Client: How does a binder grip a patch where acidic and basic side chains crowd around a few isoleucines? That is the problem on this antibiotic biosynthesis monooxygenase from Actinomycetes.

The target: MYVCVNRIRVIGSTEEYERVYREGSDFMATLPGHVRHKLLRSQREPAVYFSVAEWTDAESYRRMCEVPKVREIFDQVSDIIELENHECLIAYQGE

The starting 88-residue minibinder: NELEELYELLVEKVEAIEEFREEHHHHLGHDEEELLEEAENALRRQIILVKKMMRYIEEGDEKGFEKSFKRFLKAEEEYKELEEELSQ

This is the structural model for those sequences.
């Protein structure tokens, strides 16, 4: 299980960011190795989000990053977000 | 070159607003702090868009450049409106 965690600070329209995120996540769900995704609104910082996306393995995540349509979708909002990406393996999973 | 000079000017403006906000955060009202944050964000969007325009020129991506330029003009207009409000 390969988990991508992004912290996103939105410096423009949060409505536009959420719309594009849904479009991108819906498309990524059609790709091999996609497991699930969540977009979380920070309750401490209203303009901050966390994206948690699960992939079966690092290779499927890497292949997704190379799909041109993924870049095209997220380029719609690349100018209104500041993003910190973390690629993770699960160290522990509780109940 | 002109985009590089614009990039540097925009970075200087962001740094000036950040410094002002840090020095005066104890004395700024809520409305003033909100306007300054919005102005800083509008400048940060312009910086990203200038970098995208320079990249699209290097790639020869005419459609990417045109889209980025239109969004740059919108962000620039938003900044000018905020700057006027802050001056009053």
């Amino acid at each position: 299980m390969y988990v991508c965690v992004n912290r996103i600070r939105v410096i423009g329209s949060t409505e536009e960011y959420e719309r594009v995120y849904r479009e991108g996540s819906d498309f990524m769900a059609t790709l091999p190795g996609h497991v699930r995704h969540k977009l979380l609104r920070s309750q401490r910082e209203p303009a901050v989000y966390f994206s948690v996306a699960e992939w079966t393995d690092a290779e499927s995540y890497r292949r997704m990053c190379e799909v041109p349509k993924v870049r095209e979708i997220f380029d719609q909002v690349s100018d209104i977000i500041e993003l910190e990406n973390h690629e993770c393996l699960i160290a522990y999973q509780g109940e | 070159n002109e985009l590089e000079e614009l990039y540097e000017l925009l970075v200087e403006k962001v740094e000036a607003i950040e410094e002002f906000r840090e020095e005066h955060h104890h004395h700024l009202g809520h409305d003033e702090e909100e306007l300054l944050e919005e102005a800083e964000n509008a400048l940060r969007r312009q910086i990203i868009l200038v970098k995208k325009m320079m990249r699209y020129i290097e790639e020869g991506d005419e459609k990417g450049f045109e889209k980025s330029f239109k969004r740059f003009l919108k962000a620039e207009e938003e900044y000018k409106e905020l700057e006027e409000e802050l001056s009053q």

Consultant: All structures and outcomes here are computed rather than measured, so real binding may differ. The binder meets the site with helix 2 and an arginine from helix 3. Each variant edits the best binder so far, called the reference.

Client: Binder R45 lies against target I11 and I80 and hydrogen-bonds to the I11 backbone. Binder R71 forms salt bridges with target E16 and D79. Does R45L with R71N improve binding, or is it a liability?

Consultant: It's a severe predicted liability. No reliable bound arrangement emerges, perhaps because leucine's side chain cannot donate that hydrogen bond and asparagine has no charge.

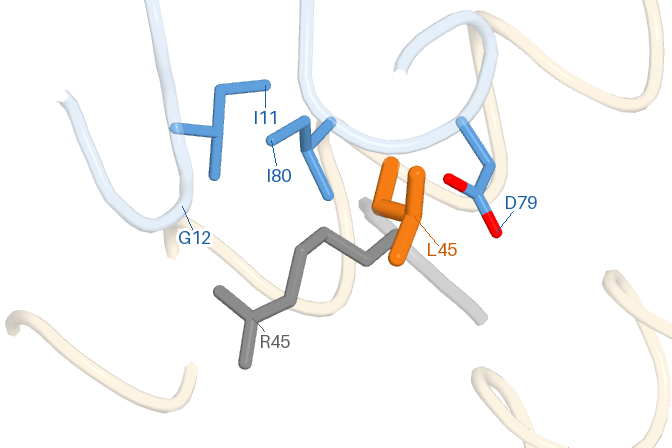
R45L near target I11, G12, D79 and I80, with the old side chain gray, the new one orange and the target blue. Here and below, any dashes link polar atoms that lie close in one sampled model; the text goes by what most predictions agree on, which may be fewer bonds.

Client: Binder L49 rests on target D79, and binder R55 sits near the like-charged target R71. What should I expect from L49Q with R55Q?

Consultant: Probably much weaker binding, with the binder's placement uncertain. Losing leucine's packing may outweigh any relief from repulsion.

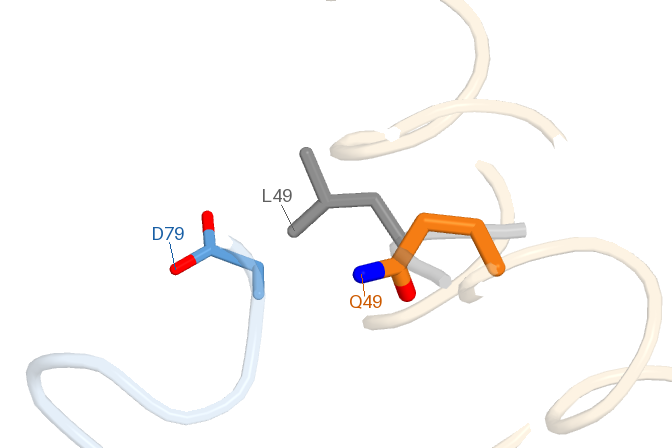
L49Q beside target D79.

Client: Which direction does binding move with R45A and I48D? Binder R45 holds the target's I11 backbone, and binder I48 touches target D79.

Consultant: Sharply downward, in the prediction. The new contacts are unresolved, but alanine lacks arginine's reach, and aspartate could repel target D79.

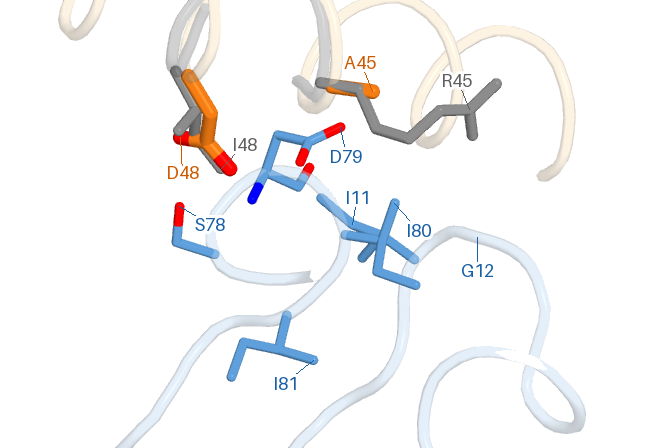
R45A and I48D overlaid on the reference pose, with target I11, G12 and S78 to I81.

Client: Binder N41 hydrogen-bonds to target R9 and touches target I11, while binder R71 pairs with two target acids. Does N41Q with R71L improve on the reference?

Consultant: No, predicted binding declines greatly, and no clear docking remains. Leucine cannot keep those salt bridges, though the longer glutamine may also contribute.

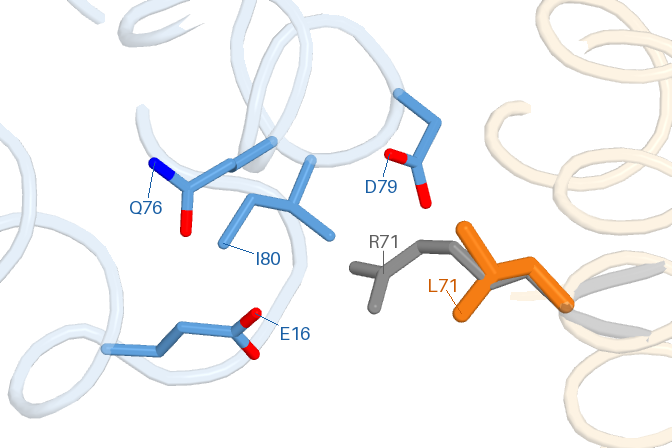
R71L overlaid on the reference pose, with target E16, Q76, D79 and I80.

Client: Binder R44 pairs with target E82 near target R9, and binder R55 neighbours target R71. How do R44S and R55F affect the favourability of binding?

Consultant: It is computed to fall steeply, leaving the complex ill-defined. The lost salt bridge may matter more than removing two like-charge encounters.

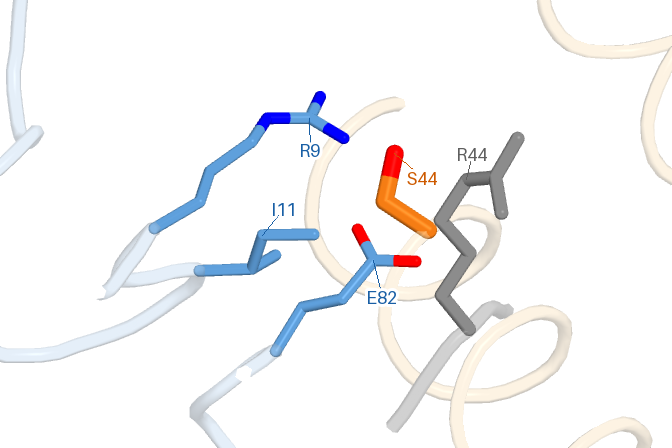
R44S with target R9, I11 and E82.

Client: True or false: R45Y with R71K, replacing the arginines at target I11 and at target E16 and D79, would outperform the reference.

Consultant: False, it is predicted to underperform badly, with no dependable contacts to inspect. Lysine keeps the charge, so arginine's shape and hydrogen bonding may matter at either position.

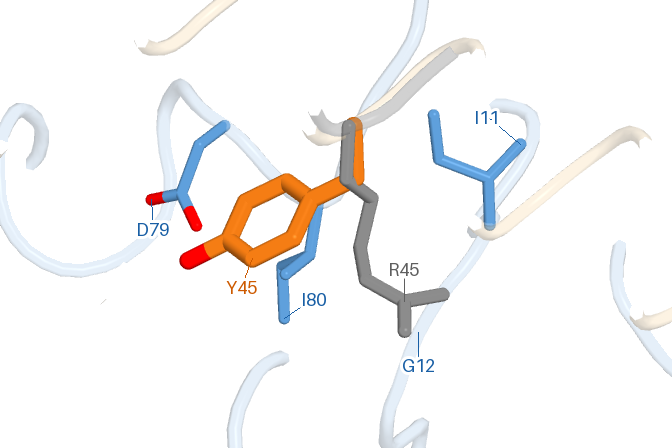
R45Y overlaid on the reference pose, with target I11, G12, D79 and I80.

Client: Binder E37 only grazes target R9, which binder N41 hydrogen-bonds. Do E37Y and N41Q help or hurt?

Consultant: They hurt modelled binding considerably, and the binder finds no settled position. Both variants containing N41Q fare poorly, but neither isolates it.

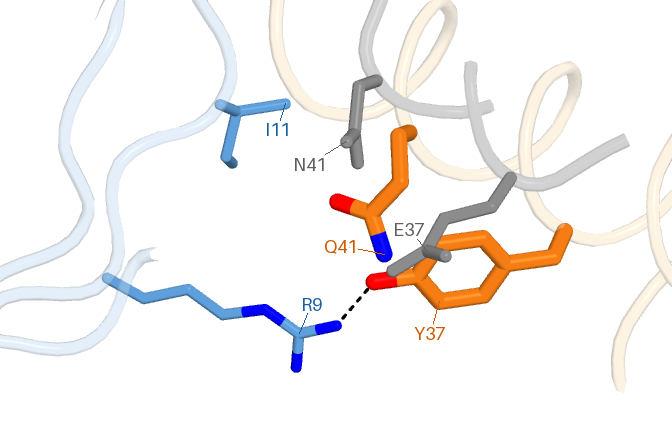
N41Q and E37Y with target R9 and I11.

Client: Binder L49 touches target D79, and binder E59 pairs with target R71. What is the expected outcome of L49Y with E59W?

Consultant: Probably greatly diminished binding. The geometry is uncertain, but tryptophan forfeits the salt bridge, and two bulky rings may crowd the interface.

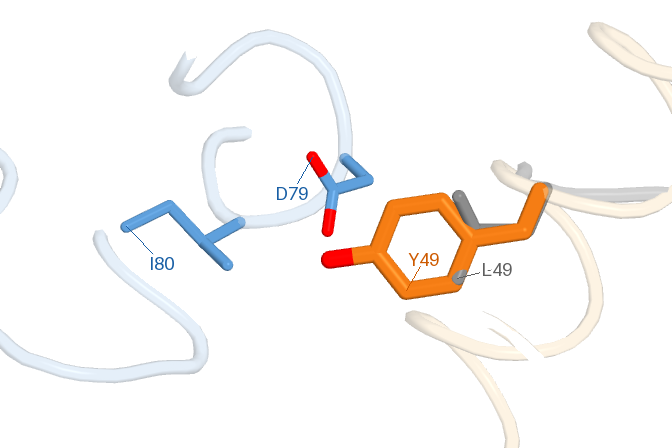
L49Y overlaid on the reference pose, with target D79 and I80.

Client: Where does binding go with R44H and R55W, replacing the arginines facing target E82 and target R71?

Consultant: Far downward, with no trustworthy fit predicted. Histidine is shorter and mostly neutral, so, like serine, it probably serves target E82 poorly. Tryptophan may add its own cost.

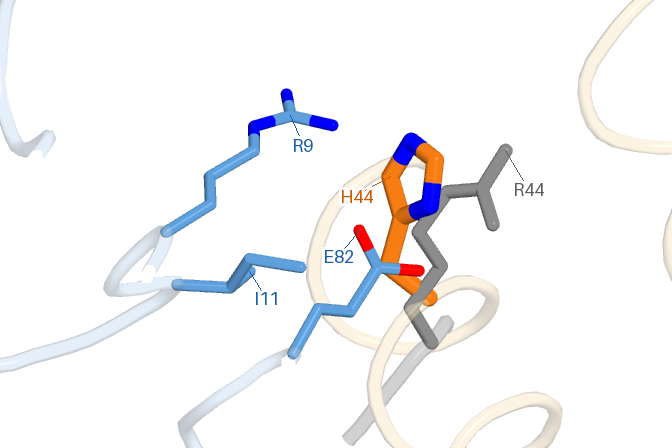
R44H with target R9, I11 and E82.

Client: Binder V11 and E18, in helix 1, make no steady target contact. Does V11E with E18Q bind better than the reference?

Consultant: Yes, predicted binding improves, and this becomes the reference. Neither new residue engages the target, so contacts don't explain the gain. Glutamate favours helices more than valine does, which might steady the fold.

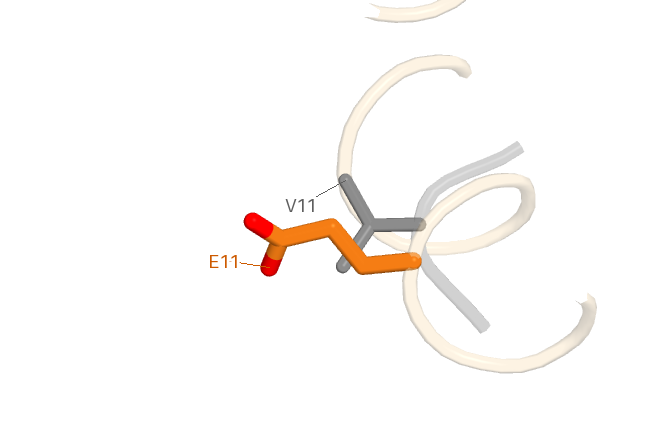
V11E, with no target residue close enough to draw.

Client: Binder I17 in helix 1 and I47 in helix 2 also lack lasting target contacts. How do I17V and I47V affect the favourability of binding?

Consultant: It goes up in the prediction, and both edits carry forward. The valines stay off the target, but binder K52 gains a salt bridge to target D79. Target D75 gains a salt bridge from binder R55 and a hydrogen bond from binder Y56. Smaller side chains may let the helices settle differently.

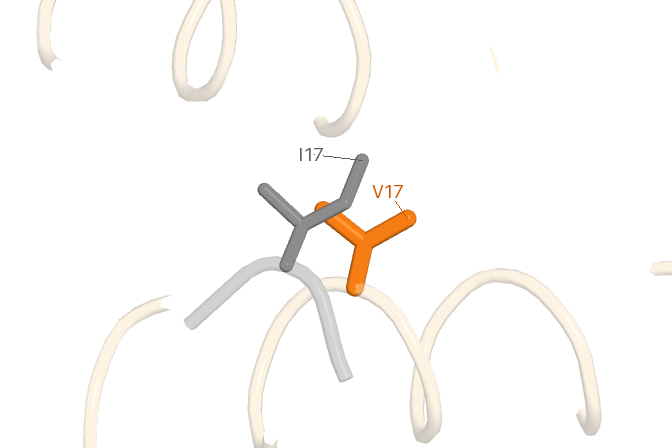
I17V, with no target residue near enough to show.

Client: Binder R55 now pairs with target D75, and binder R71 still bridges target E16 and D79. True or false: R55K with R71T would beat the reference.

Consultant: False, it is expected to fall far short, without a credible binding mode. Lysine stays positive, so short, neutral threonine is my suspect, though the effects aren't separated.

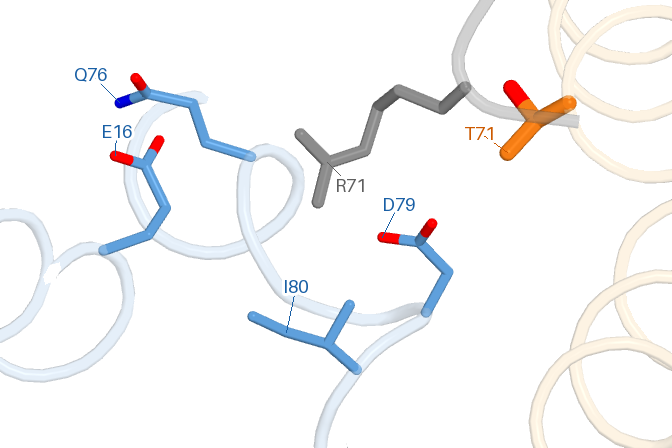
R71T with target E16, Q76, D79 and I80.

Client: Binder R45 touches target I11, G12 and I80, and binder Y56 hydrogen-bonds to target D75. Is R45A with Y56L an improvement or a liability?

Consultant: A major predicted liability. The interface is unresolved, plausibly because neither new side chain can make a hydrogen bond.

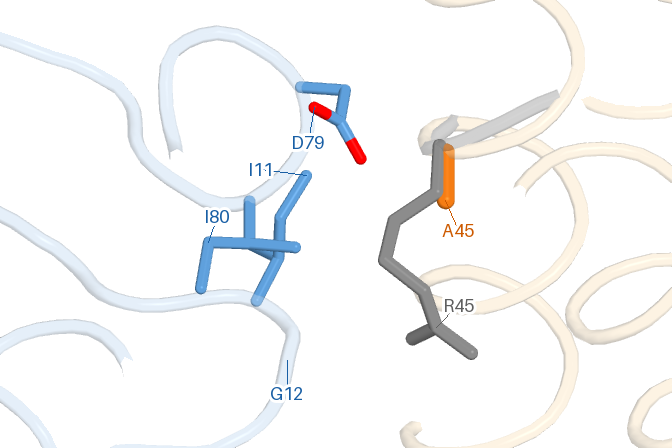
R45A overlaid on the reference pose, with target I11, G12, D79 and I80.

Client: Binder G29 sits in a loop without steady target contact, and binder I48 rests on target D79. What is expected from G29T with I48L?

Consultant: Probably improved binding, and both edits join the reference. Binder L48 still meets target D79, binder K52 now also presses against it, and binder T29 stays off the target. Leucine may fit better, or threonine may stiffen the loop.

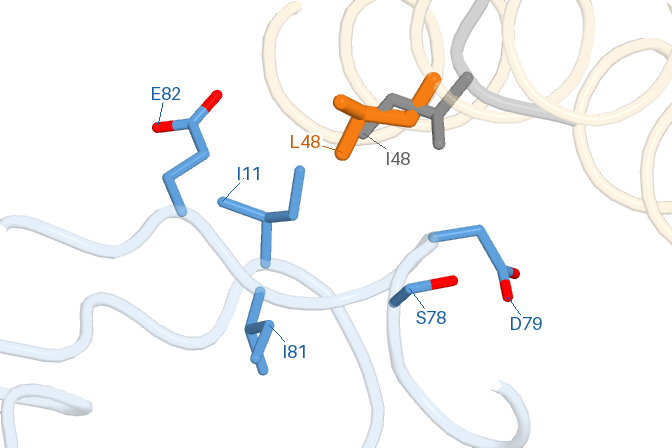
I48L with target I11, S78, D79, I81 and E82.

Client: Binder L49 touches target D79, while binder R55 lies against target R71 and pairs with target D75. Which way do L49T and R55I move binding?

Consultant: Steeply downward, as modelled. Binder T49 only brushes target D79, and binder I55 has no steady partner. Binder K52 loses its hydrogen bonds to target S78 and the D75 backbone, plus its packing against D79. Binder L48 now reaches target I11, and binder K67 and R71 reach target D75, suggesting a shift that fails to repay the losses.

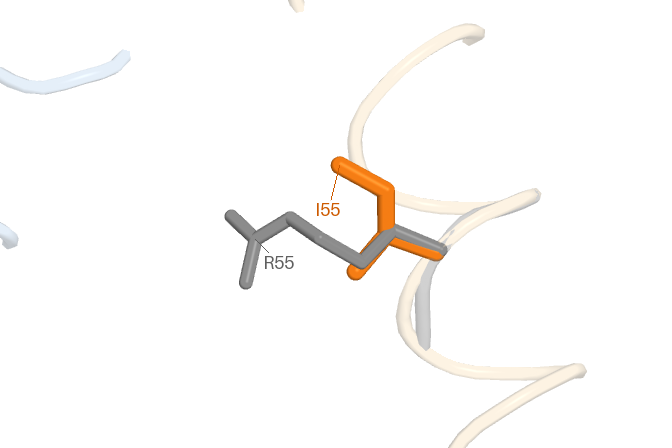
R55I, with the old binder overlaid on the new pose and no target residue close enough to draw.

Client: Binder R44 pairs with target E82 and touches target I11, and binder L48 meets target D79. Does R44E with L48I improve on the reference?

Consultant: No, computed binding drops heavily, and the placement becomes doubtful. Glutamate might suit target R9 but probably repels target E82. Restoring isoleucine could also cost something.

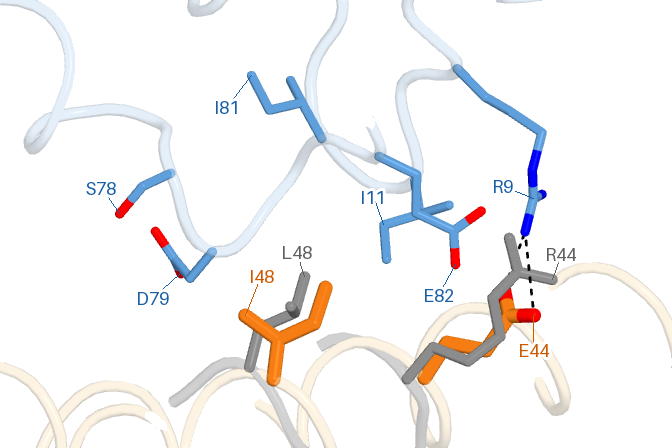
L48I and R44E with target R9, I11, S78, D79, I81 and E82.

Client: Binder R45 bonds to the target's I11 backbone, and binder E59 pairs with target R71. How do R45K and E59R affect the favourability of binding?

Consultant: It is predicted to plunge, with no convincing complex. E59R likely turns attraction into repulsion, and lysine may not reproduce arginine's flat packing and hydrogen bonding.

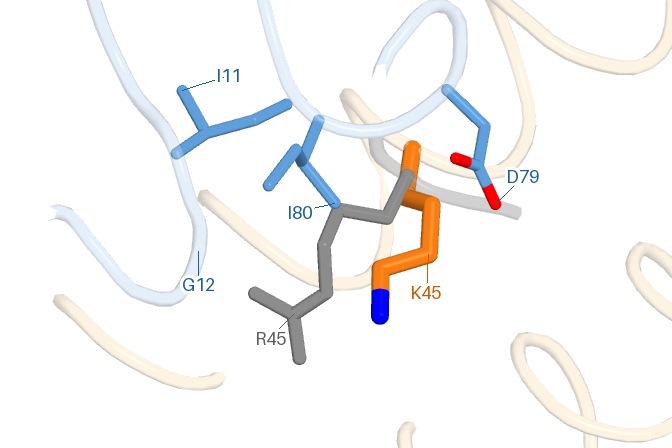
R45K with target I11, G12, D79 and I80.

Client: Which design is best overall?

Consultant: The one carrying V11E, I17V, E18Q, G29T, I47V and I48L, which is predicted to bind far better than the start, through a confidently modelled interface.

Its sequence: NELEELYELLEEKVEAVQEFREEHHHHLTHDEEELLEEAENALRRQVLLVKKMMRYIEEGDEKGFEKSFKRFLKAEEEYKELEEELSQ

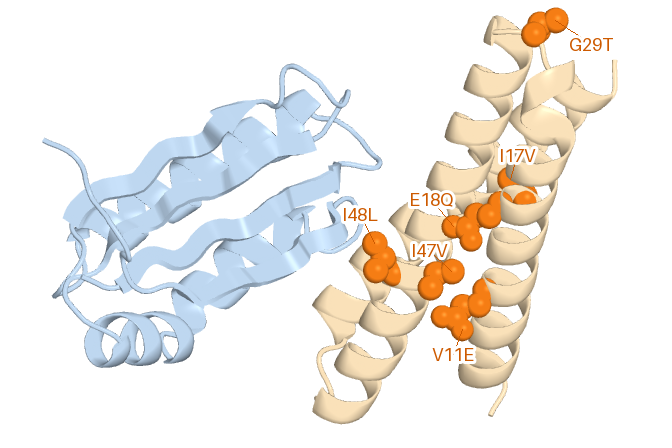
The final complex, with the target pale blue, the binder pale orange and side chains that differ from the start as orange spheres.

Client: So what does this target want from a binder?

Consultant: The predictions favour long positive side chains facing its acids: binder R44 at target E82, binder K52 at target D79, binder R55 at target D75, and binder R71 at target E16 and D79. Binder E59 supplies the opposite charge for target R71. Binder R45 and Y56 donate hydrogen bonds to the target's I11 backbone and D75, respectively. Binder N41 rests on target I11, and leucines at binder 48 and 49 cover target D79.

They disfavour variants that replace the interface arginines, even with lysine, reverse paired charges, or put polar groups at binder 48 and 49. The edits all come in pairs, so individual roles remain inferences. The predicted gains come from keeping that charge network while making modest edits, mostly away from the contact face.